# Mutating a minibinder against a Chitinophaga DUF4906 protein

The target was a DUF4906 domain-containing protein from Chitinophaga.

Target sequence: MLTIKNYASKLGAVAILLGVTFAACKDDDAPASPTLRSKEFKLIKAISLTDSTQIGTVKLSENLDSSVNLSLTLSKTTKDTAHKVYVIYGVAATPLTDTIFKGNLTGTGASASVDIWKNLKTVTVNGQVRNFRYDSALAISAFAKVRFSAAKDSVIAIGNILKSAK

Starting binder: SEIAEIIEELAEAGGNSAALRRVQRRIRRYRRRRGGDDDDEEELAITAVIVYLREYMGGNPDIREIIALLQALL

In silico complex, binder last:
Amino acid sequence: MLTIKNYASKLGAVAILLGVTFAACKDDDAPASPTLRSKEFKLIKAISLTDSTQIGTVKLSENLDSSVNLSLTLSKTTKDTAHKVYVIYGVAATPLTDTIFKGNLTGTGASASVDIWKNLKTVTVNGQVRNFRYDSALAISAFAKVRFSAAKDSVIAIGNILKSAK
Amino acid sequence: SEIAEIIEELAEAGGNSAALRRVQRRIRRYRRRRGGDDDDEEELAITAVIVYLREYMGGNPDIREIIALLQALL
């Protein structure tokens, strides 16, 4: 059962008047056109103590059907290299053990991206399917880490994302 | 900035125990003086340093203490 109160907007008072006479359960306020939300999070180098310049982004975005995308982009990659991408619970400075995502970003020699989530609308928690929305994603404490490859496990990019980026 | 100077001193210390312990003392003084924990760019720099130290120098007990001190700044 979904309640309209949890959608981040209060129901309009006009629907209450009609509900008294007709038992109507519909808000009579016309909804505003949806504004698609997005947020970017920085990824920085961690290859030396003194170079923390930005090397990429993670972008959270909302689609028209309320599904959610999460993508990771590096501004510079090594051609034909499977860079290892991890999204891990917690913050980069004090990581937790559980991993949200493990995959590859194929390097091109230039900028390259990978989809972590694409059109994600539901998740399964303890065997139960639950809705997953943009605000659900922002509540997750996580960070992204990229290693050069399976053979060279140097960390080339790191950054707190979602709730951990604050 | 003072945190950037501390990070450069850390880089110069390498594995030298006396130099690393001076860095530890400098971080402790910095923590007492700065008050609040509200600079986003400082947080990112400290985070990158912690990740680097853990990955490459985490076997050194003086480095592990520096990691703990830096984590306390966040």

Every structure and every verdict on binding came from computer predictions of the interface, not from measurement.

## Helix 3 beside target I44 and L49

Candidate 1 changed the starting binder, the first incumbent, by D to E at position 40 and A to V at position 48. D40 had no regular partner, while A48 rested against target I44. The modelled interaction got weaker, and both mutations were dropped. V48 still met I44, and E40 grazed target K166. The branched valine may have crowded the helix, though its effect was not isolated.

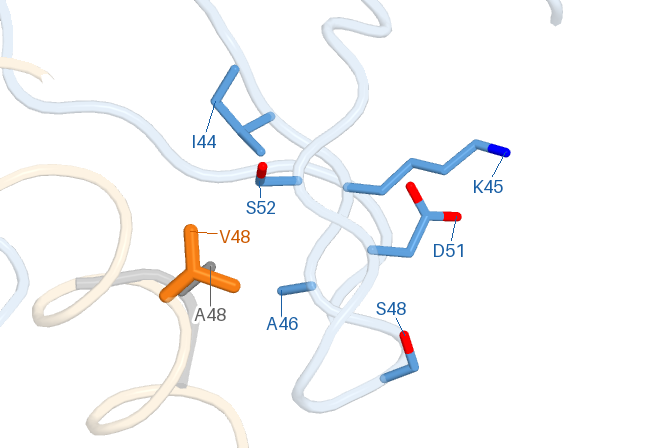
A to V at position 48, with the old side chain gray, the new one orange, and target residues including I44, A46 and S52 blue. These views use one predicted model apiece and draw its polar contacts as dashes; the text counts only contacts that most of the models share.

Candidate 2 made V to F at position 49, where the binder's valine lay against target L49. This was predicted to be very harmful. The binder could no longer be placed reliably, which suggested too little room for an aromatic ring.

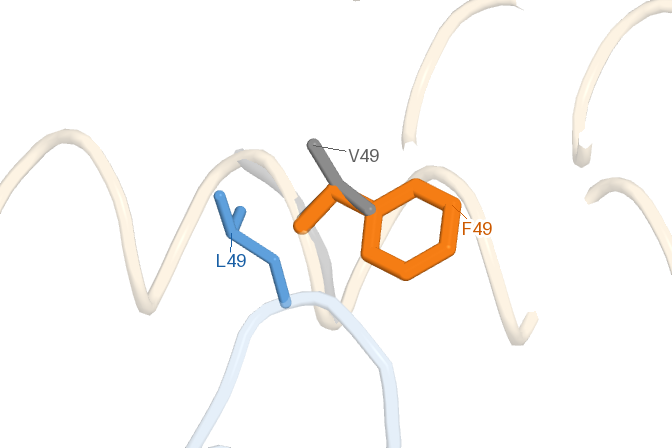
V to F at binder position 49, with target L49.

Candidate 3 returned to the alanine facing target I44, with A to M at position 48 alone. The modelled interaction became much weaker. No dependable binding arrangement emerged, probably because methionine was too long for a spot where the helix ran close to the target.

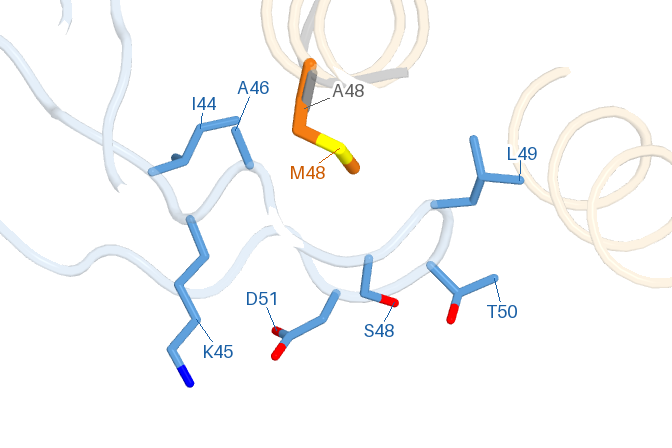
A to M at position 48, with target residues including I44, A46 and L49.

Candidate 4 combined L to M at position 44 with Y to W at position 52. L44 had touched target I44, and Y52 had covered target I47, S48 and L49. The pair was predicted to be harmless but no improvement, so it was not kept. Those contacts survived, M44 also reached target K42, and W52 hydrogen-bonded to the backbone of I47. Similar side chains apparently did similar jobs.

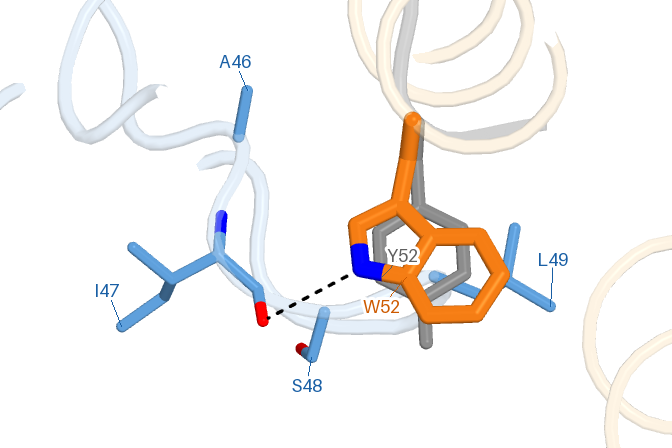
Y to W at position 52, with target A46, I47, S48 and L49.

## Helices 1 and 3 around target L49

Candidate 5 made I to L at position 7, a helix 1 contact with target L49. The modelled interaction hardly changed, and the incumbent stayed. L7 only brushed target L49 and T50, while binder A48 gained a contact with target A46, perhaps offsetting the looser fit.

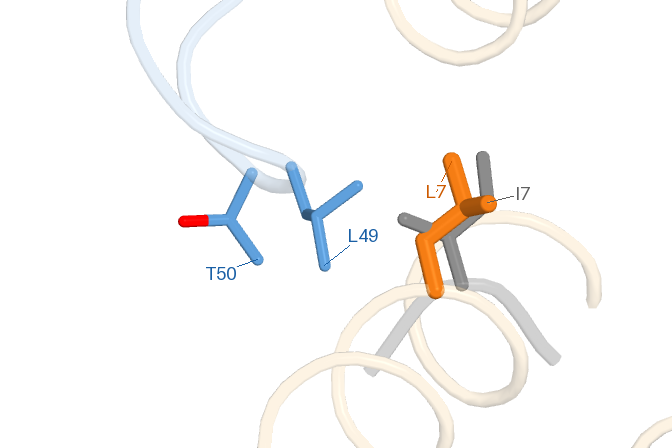
I to L at position 7, with target L49 and T50.

Candidate 6 paired V to L at position 49 with Y to F at position 56. The valine had met target L49, and the tyrosine had skimmed target S154 and V155. Together they were expected to hurt badly, and the model found no reliable placement. Crowding at binder position 49 would agree with candidate 2, but loss of the tyrosine hydroxyl could also have mattered.

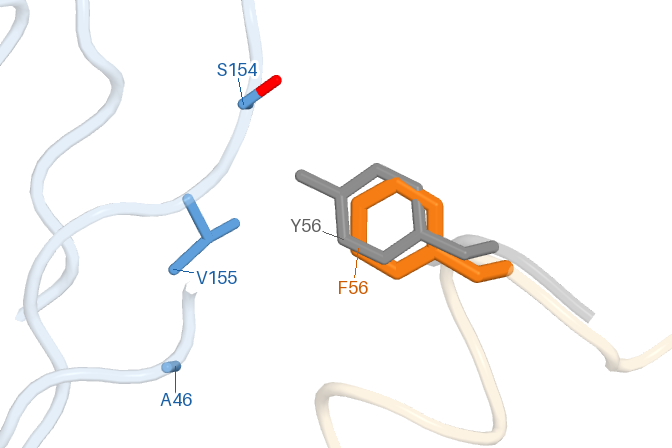
Y to F at position 56, with target A46, S154 and V155.

Candidate 7 carried A to I at position 45 and V to D at position 49. A45 had just reached target S52, and V49 had leaned on target L49. The predicted effect was neutral, and neither was retained. I45 lightly touched target I44 and S52, and D49 kept the valine's contact. Tolerance of a charged residue suggested that size mattered more than hydrophobicity at binder position 49.

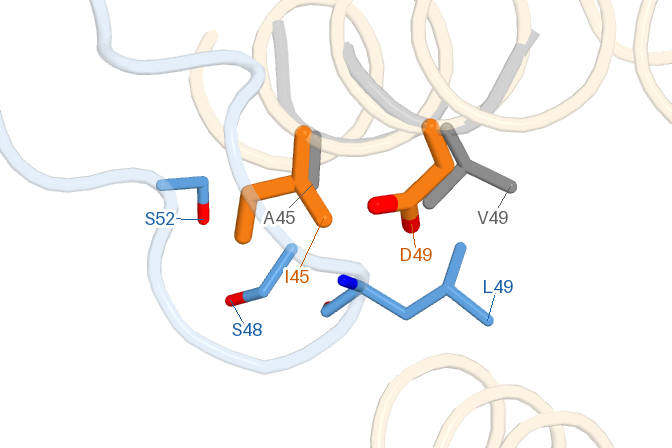
V to D at position 49 and A to I at position 45, with target S48, L49 and S52.

## Contacts with target A93 and the middle of helix 3

Candidate 8 made G to N at position 14 and Q to E at position 71. G14 sat in a loop without a lasting target contact, while Q71 hydrogen-bonded to the backbone of target A93 and touched target T94. The modelled interaction weakened, and the binder's placement became uncertain. Glutamate lacks glutamine's hydrogen-bond donor, a plausible cause, although the loop may also have needed its flexible glycine.

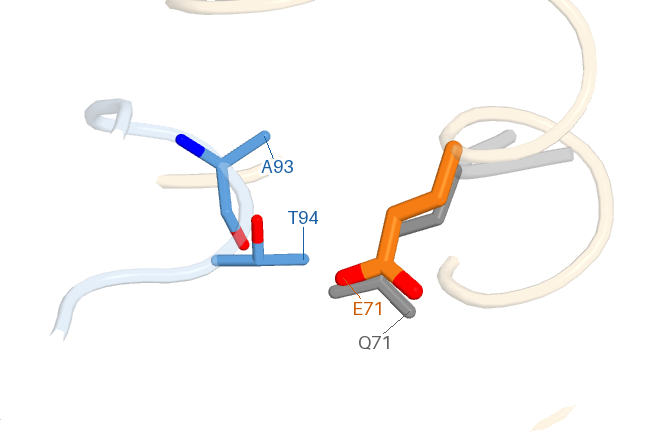
Q to E at position 71, with target A93 and T94.

Candidate 9 introduced Y to F at position 52 and R to M at position 54. Y52 had lain across target I47, S48 and L49, and R54 had hydrogen-bonded to the backbone of target A92 and A93. These mutations were expected neither to help nor to hurt, and were set aside. F52 preserved the ring's contacts, M54 touched A93, and binder E55 gained a salt bridge with target K145. Neither the hydroxyl nor the arginine's hydrogen bonds seemed essential.

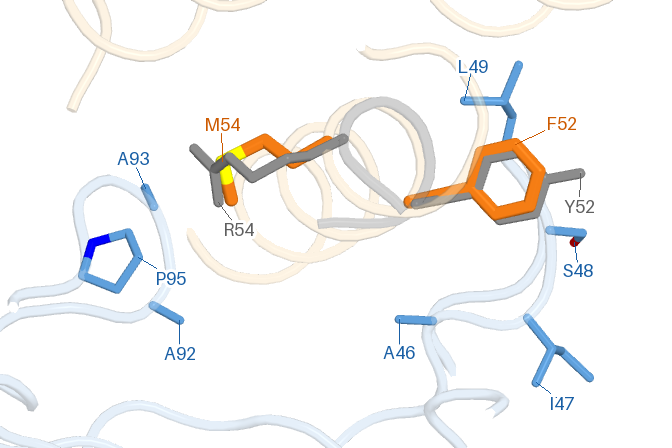
Y to F at position 52 and R to M at position 54, with target residues including I47, L49, A92 and A93.

Candidate 10 joined A to G at position 48 with L to K at position 74. The alanine had contacted target I44, and the leucine had grazed target A93. The combination was predicted to be very harmful and gave no trustworthy complex. Glycine may have removed useful packing and loosened the helix, but the new lysine could have shared the blame.

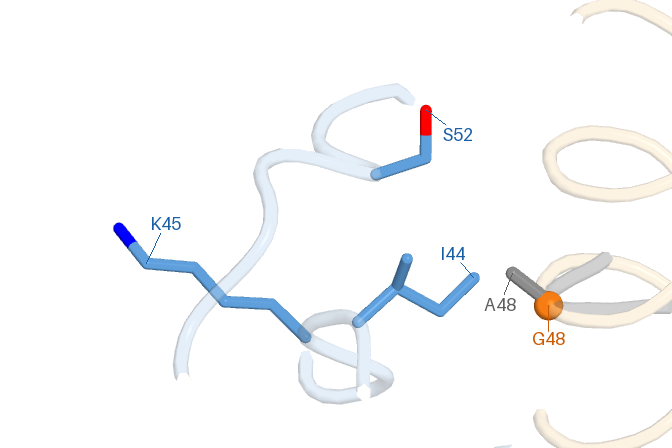
A to G at position 48, with target I44, K45 and S52.

## Contacts with target I47, L49 and R147

Candidate 11 made E to V at position 43, which had no consistent target partner, and Y to I at position 52, whose ring spanned target I47, S48 and L49. The result was a weaker modelled interaction. I52 touched target A46, S48 and L49 but lost I47, and V43 scarcely reached target K166. A flat ring probably covered this stretch better, though removing the acid could also have contributed.

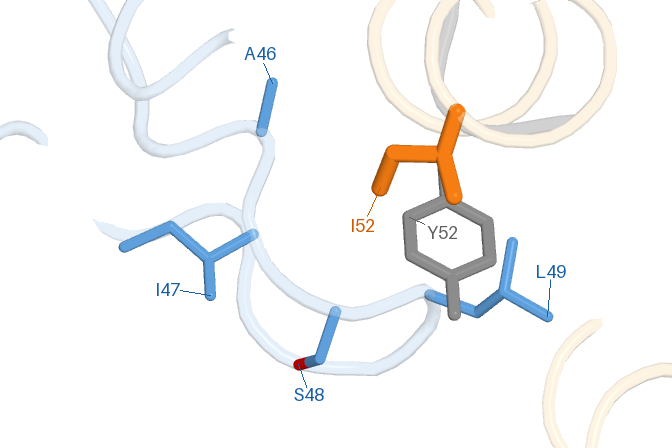
Y to I at position 52, with target A46, I47, S48 and L49.

Candidate 12 replaced the same ring, by Y to L at position 52, and added E to D at position 55. E55 had formed a salt bridge with target R147 and touched target V155. The modelled interaction got far weaker, leaving no clear binding geometry. Loss of the ring, the shorter reach of aspartate, or both could have been responsible.

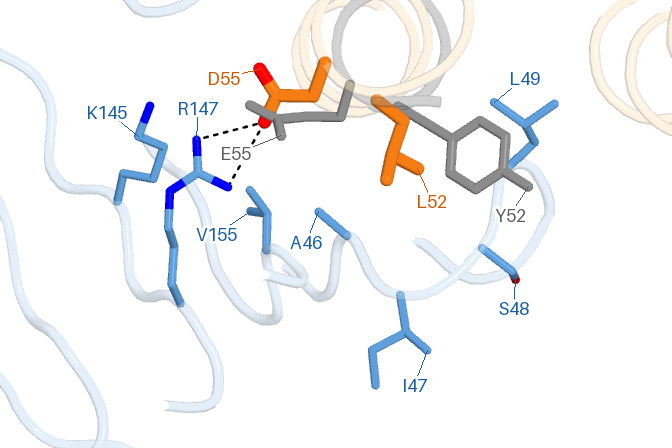
Y to L at position 52 and E to D at position 55, with target residues including I47, L49, K145 and R147.

Candidate 13 combined E to R at position 55 with Q to F at position 71, replacing the partners of target R147 and the target A93 backbone. This was expected to hurt severely. The binder had no convincing placement. Arginine would face the positive target K145 and R147, and a phenylalanine side chain could not make the backbone hydrogen bond, so either was a plausible cause.

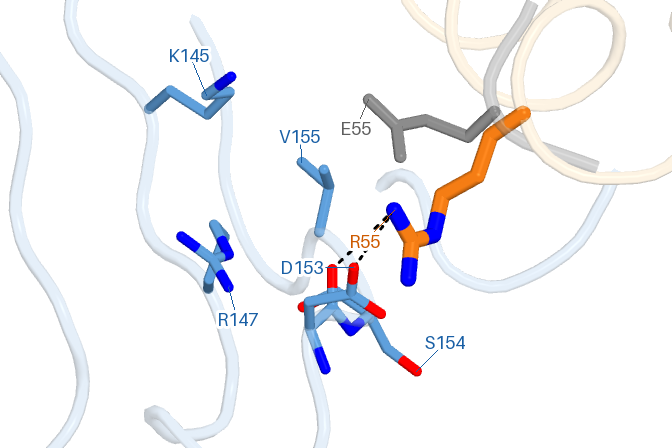
E to R at position 55, with target residues including K145, R147 and V155.

Candidate 14 made L to W at position 10, where the leucine sat against target L49. The mutation was predicted to be harmful. W10 found no stable contact, binder A11 lost target L49, and binder A48 lost target I44. Binder V51 gained target A46, and binder L74 made a backbone hydrogen bond to target K166. The bulky ring seemed to have shifted the binder into a poorer fit.

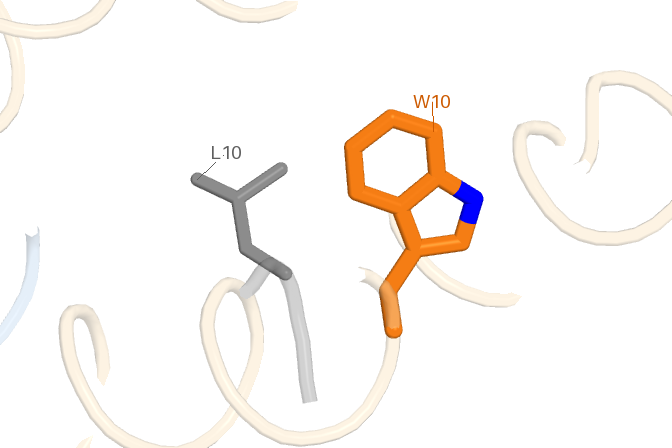
L to W at position 10, with the old binder overlaid on the new pose and no target residue near enough to draw.

## The start of helix 3 and target K42

Candidate 15 carried D to S at position 39 and D to E at position 40. Neither aspartate had a persistent target contact. The modelled interaction got stronger, and this candidate became the incumbent. S39 stayed clear of the target and E40 only brushed target K42, so the contacts did not explain the gain. Serine might have capped the start of the helix. Since E40 was also in candidate 1, that earlier loss now pointed more toward V48.

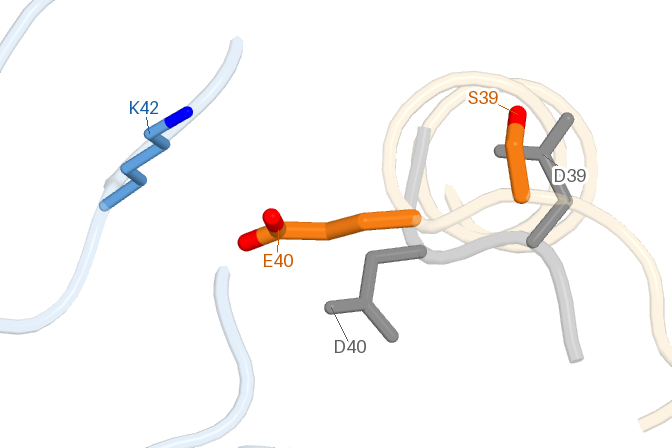
D to E at position 40 and D to S at position 39, with target K42.

Candidate 16 added L to D at position 44, where the leucine had rested on target I44. It was predicted to be helpful and was carried forward with S39 and E40. D44 kept the I44 contact and formed a salt bridge with target K42, as binder E40 now did too. Binder A48 gained target A46 and S52, while binder A11 lost target L49. Pairing with the lysine was apparently worth more than a larger hydrophobic side chain.

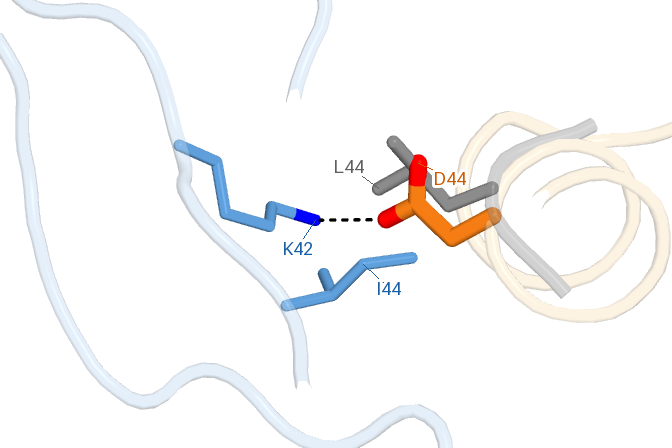
L to D at position 44, with target K42 and I44.

Candidate 17 made D to R at position 44, replacing the aspartate that met target K42 and I44. The modelled interaction was weaker than the incumbent's, so D44 stayed. R44 touched both residues but brought positive charge close to K42, and binder E40 lost its salt bridge. Binder I7 lost target L49 as binder A11 regained it, and binder A48 lost target A46. With leucine and methionine comparable, aspartate favored and arginine disfavored, charge was the likeliest explanation.

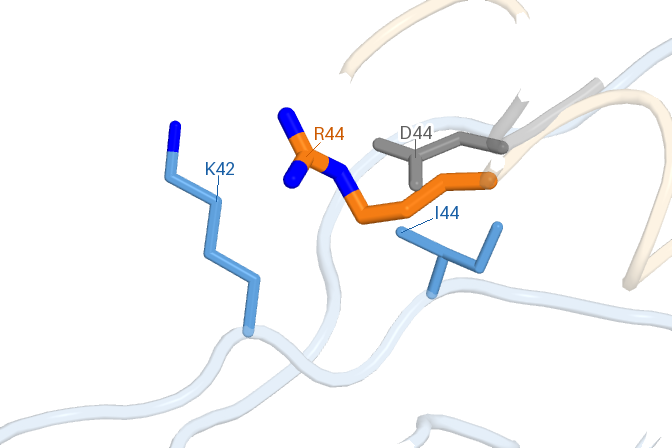
D to R at position 44, with target K42 and I44.

## The center of helix 3 and the target A93 loop

Candidate 18 paired V to F at position 51 with Q to L at position 71. V51 had nestled among target A46, V155 and I158, and Q71 had held the target A93 backbone and touched T94. The pair was predicted to be very harmful, with no credible bound arrangement. The ring may have overfilled the valine's site, and leucine could not replace glutamine's hydrogen bond, but the two effects were not separated.

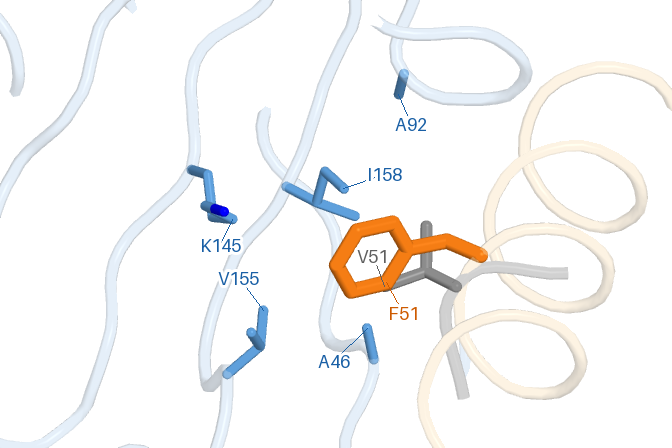
V to F at position 51, with target residues including A46, V155 and I158.

Candidate 19 made V to A at position 49 and R to S at position 54. V49 had contacted target L49, while R54 had hydrogen-bonded to the backbone of target A92 and A93 and touched target P95. These mutations were expected to help, and both entered the incumbent. A49 only grazed target L49, S54 had no regular partner, and binder A48 lost target A46. Lost contacts did not account for the gain, though smaller side chains may have let the helix settle more comfortably.

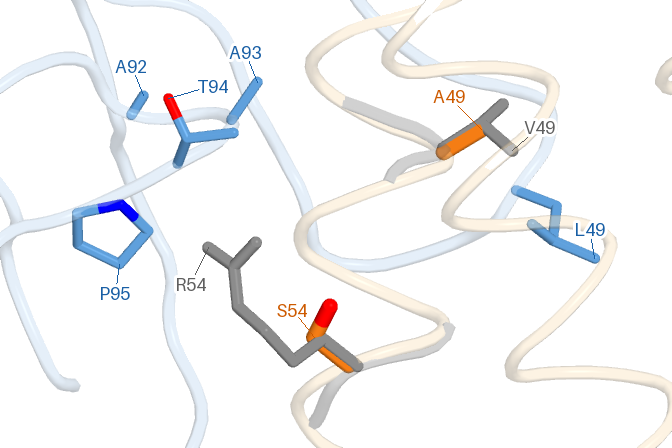
R to S at position 54 and V to A at position 49, with target residues including L49, A92, A93 and P95.

## The whole interface

Candidate 19 was the best design overall, carrying S39, E40, D44, A49 and S54. Its interface was predicted with confidence, and its modelled interaction was far stronger than the starting binder's.

Final binder: SEIAEIIEELAEAGGNSAALRRVQRRIRRYRRRRGGDDSEEEEDAITAAIVYLSEYMGGNPDIREIIALLQALL

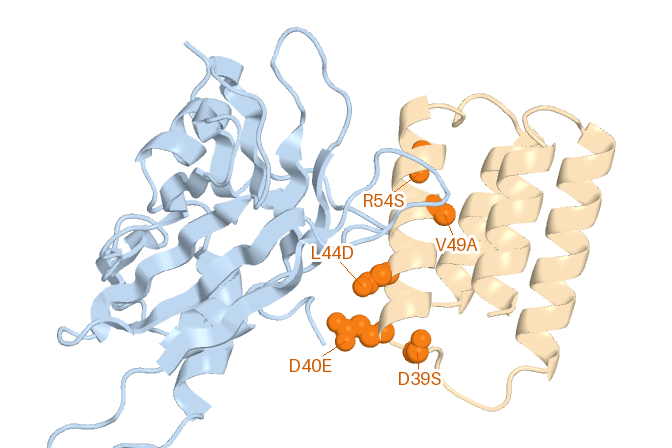
The final complex, with the target pale blue, the binder pale orange, and side chains that differ from the start as orange spheres.

The predictions favored acidic binder residues opposite the target's positive charges. In the final model, E40 and D44 paired with target K42, E43 with target K166, and E55 with target K145 and R147. Of these positions, only 44 was tested alone.

They also favored a snug hydrophobic center. Binder I7, L10, A11 and L53 surrounded target L49, and binder V51 fitted against target A46, V155 and I158. Binder position 52 did best with an aromatic ring, 48 with alanine, and 49 with a small side chain. Binder Q71 kept its hydrogen bond to target A93, whereas arginine at position 54 was dispensable.

The predictions argued against bulk at binder positions 10, 48 and 49, and against positive charge at 44. Less certainly, because these mutations came in pairs, they disfavored glycine at 48, phenylalanine at 51, aliphatic residues at 52, and the replacements tried for E55 and Q71.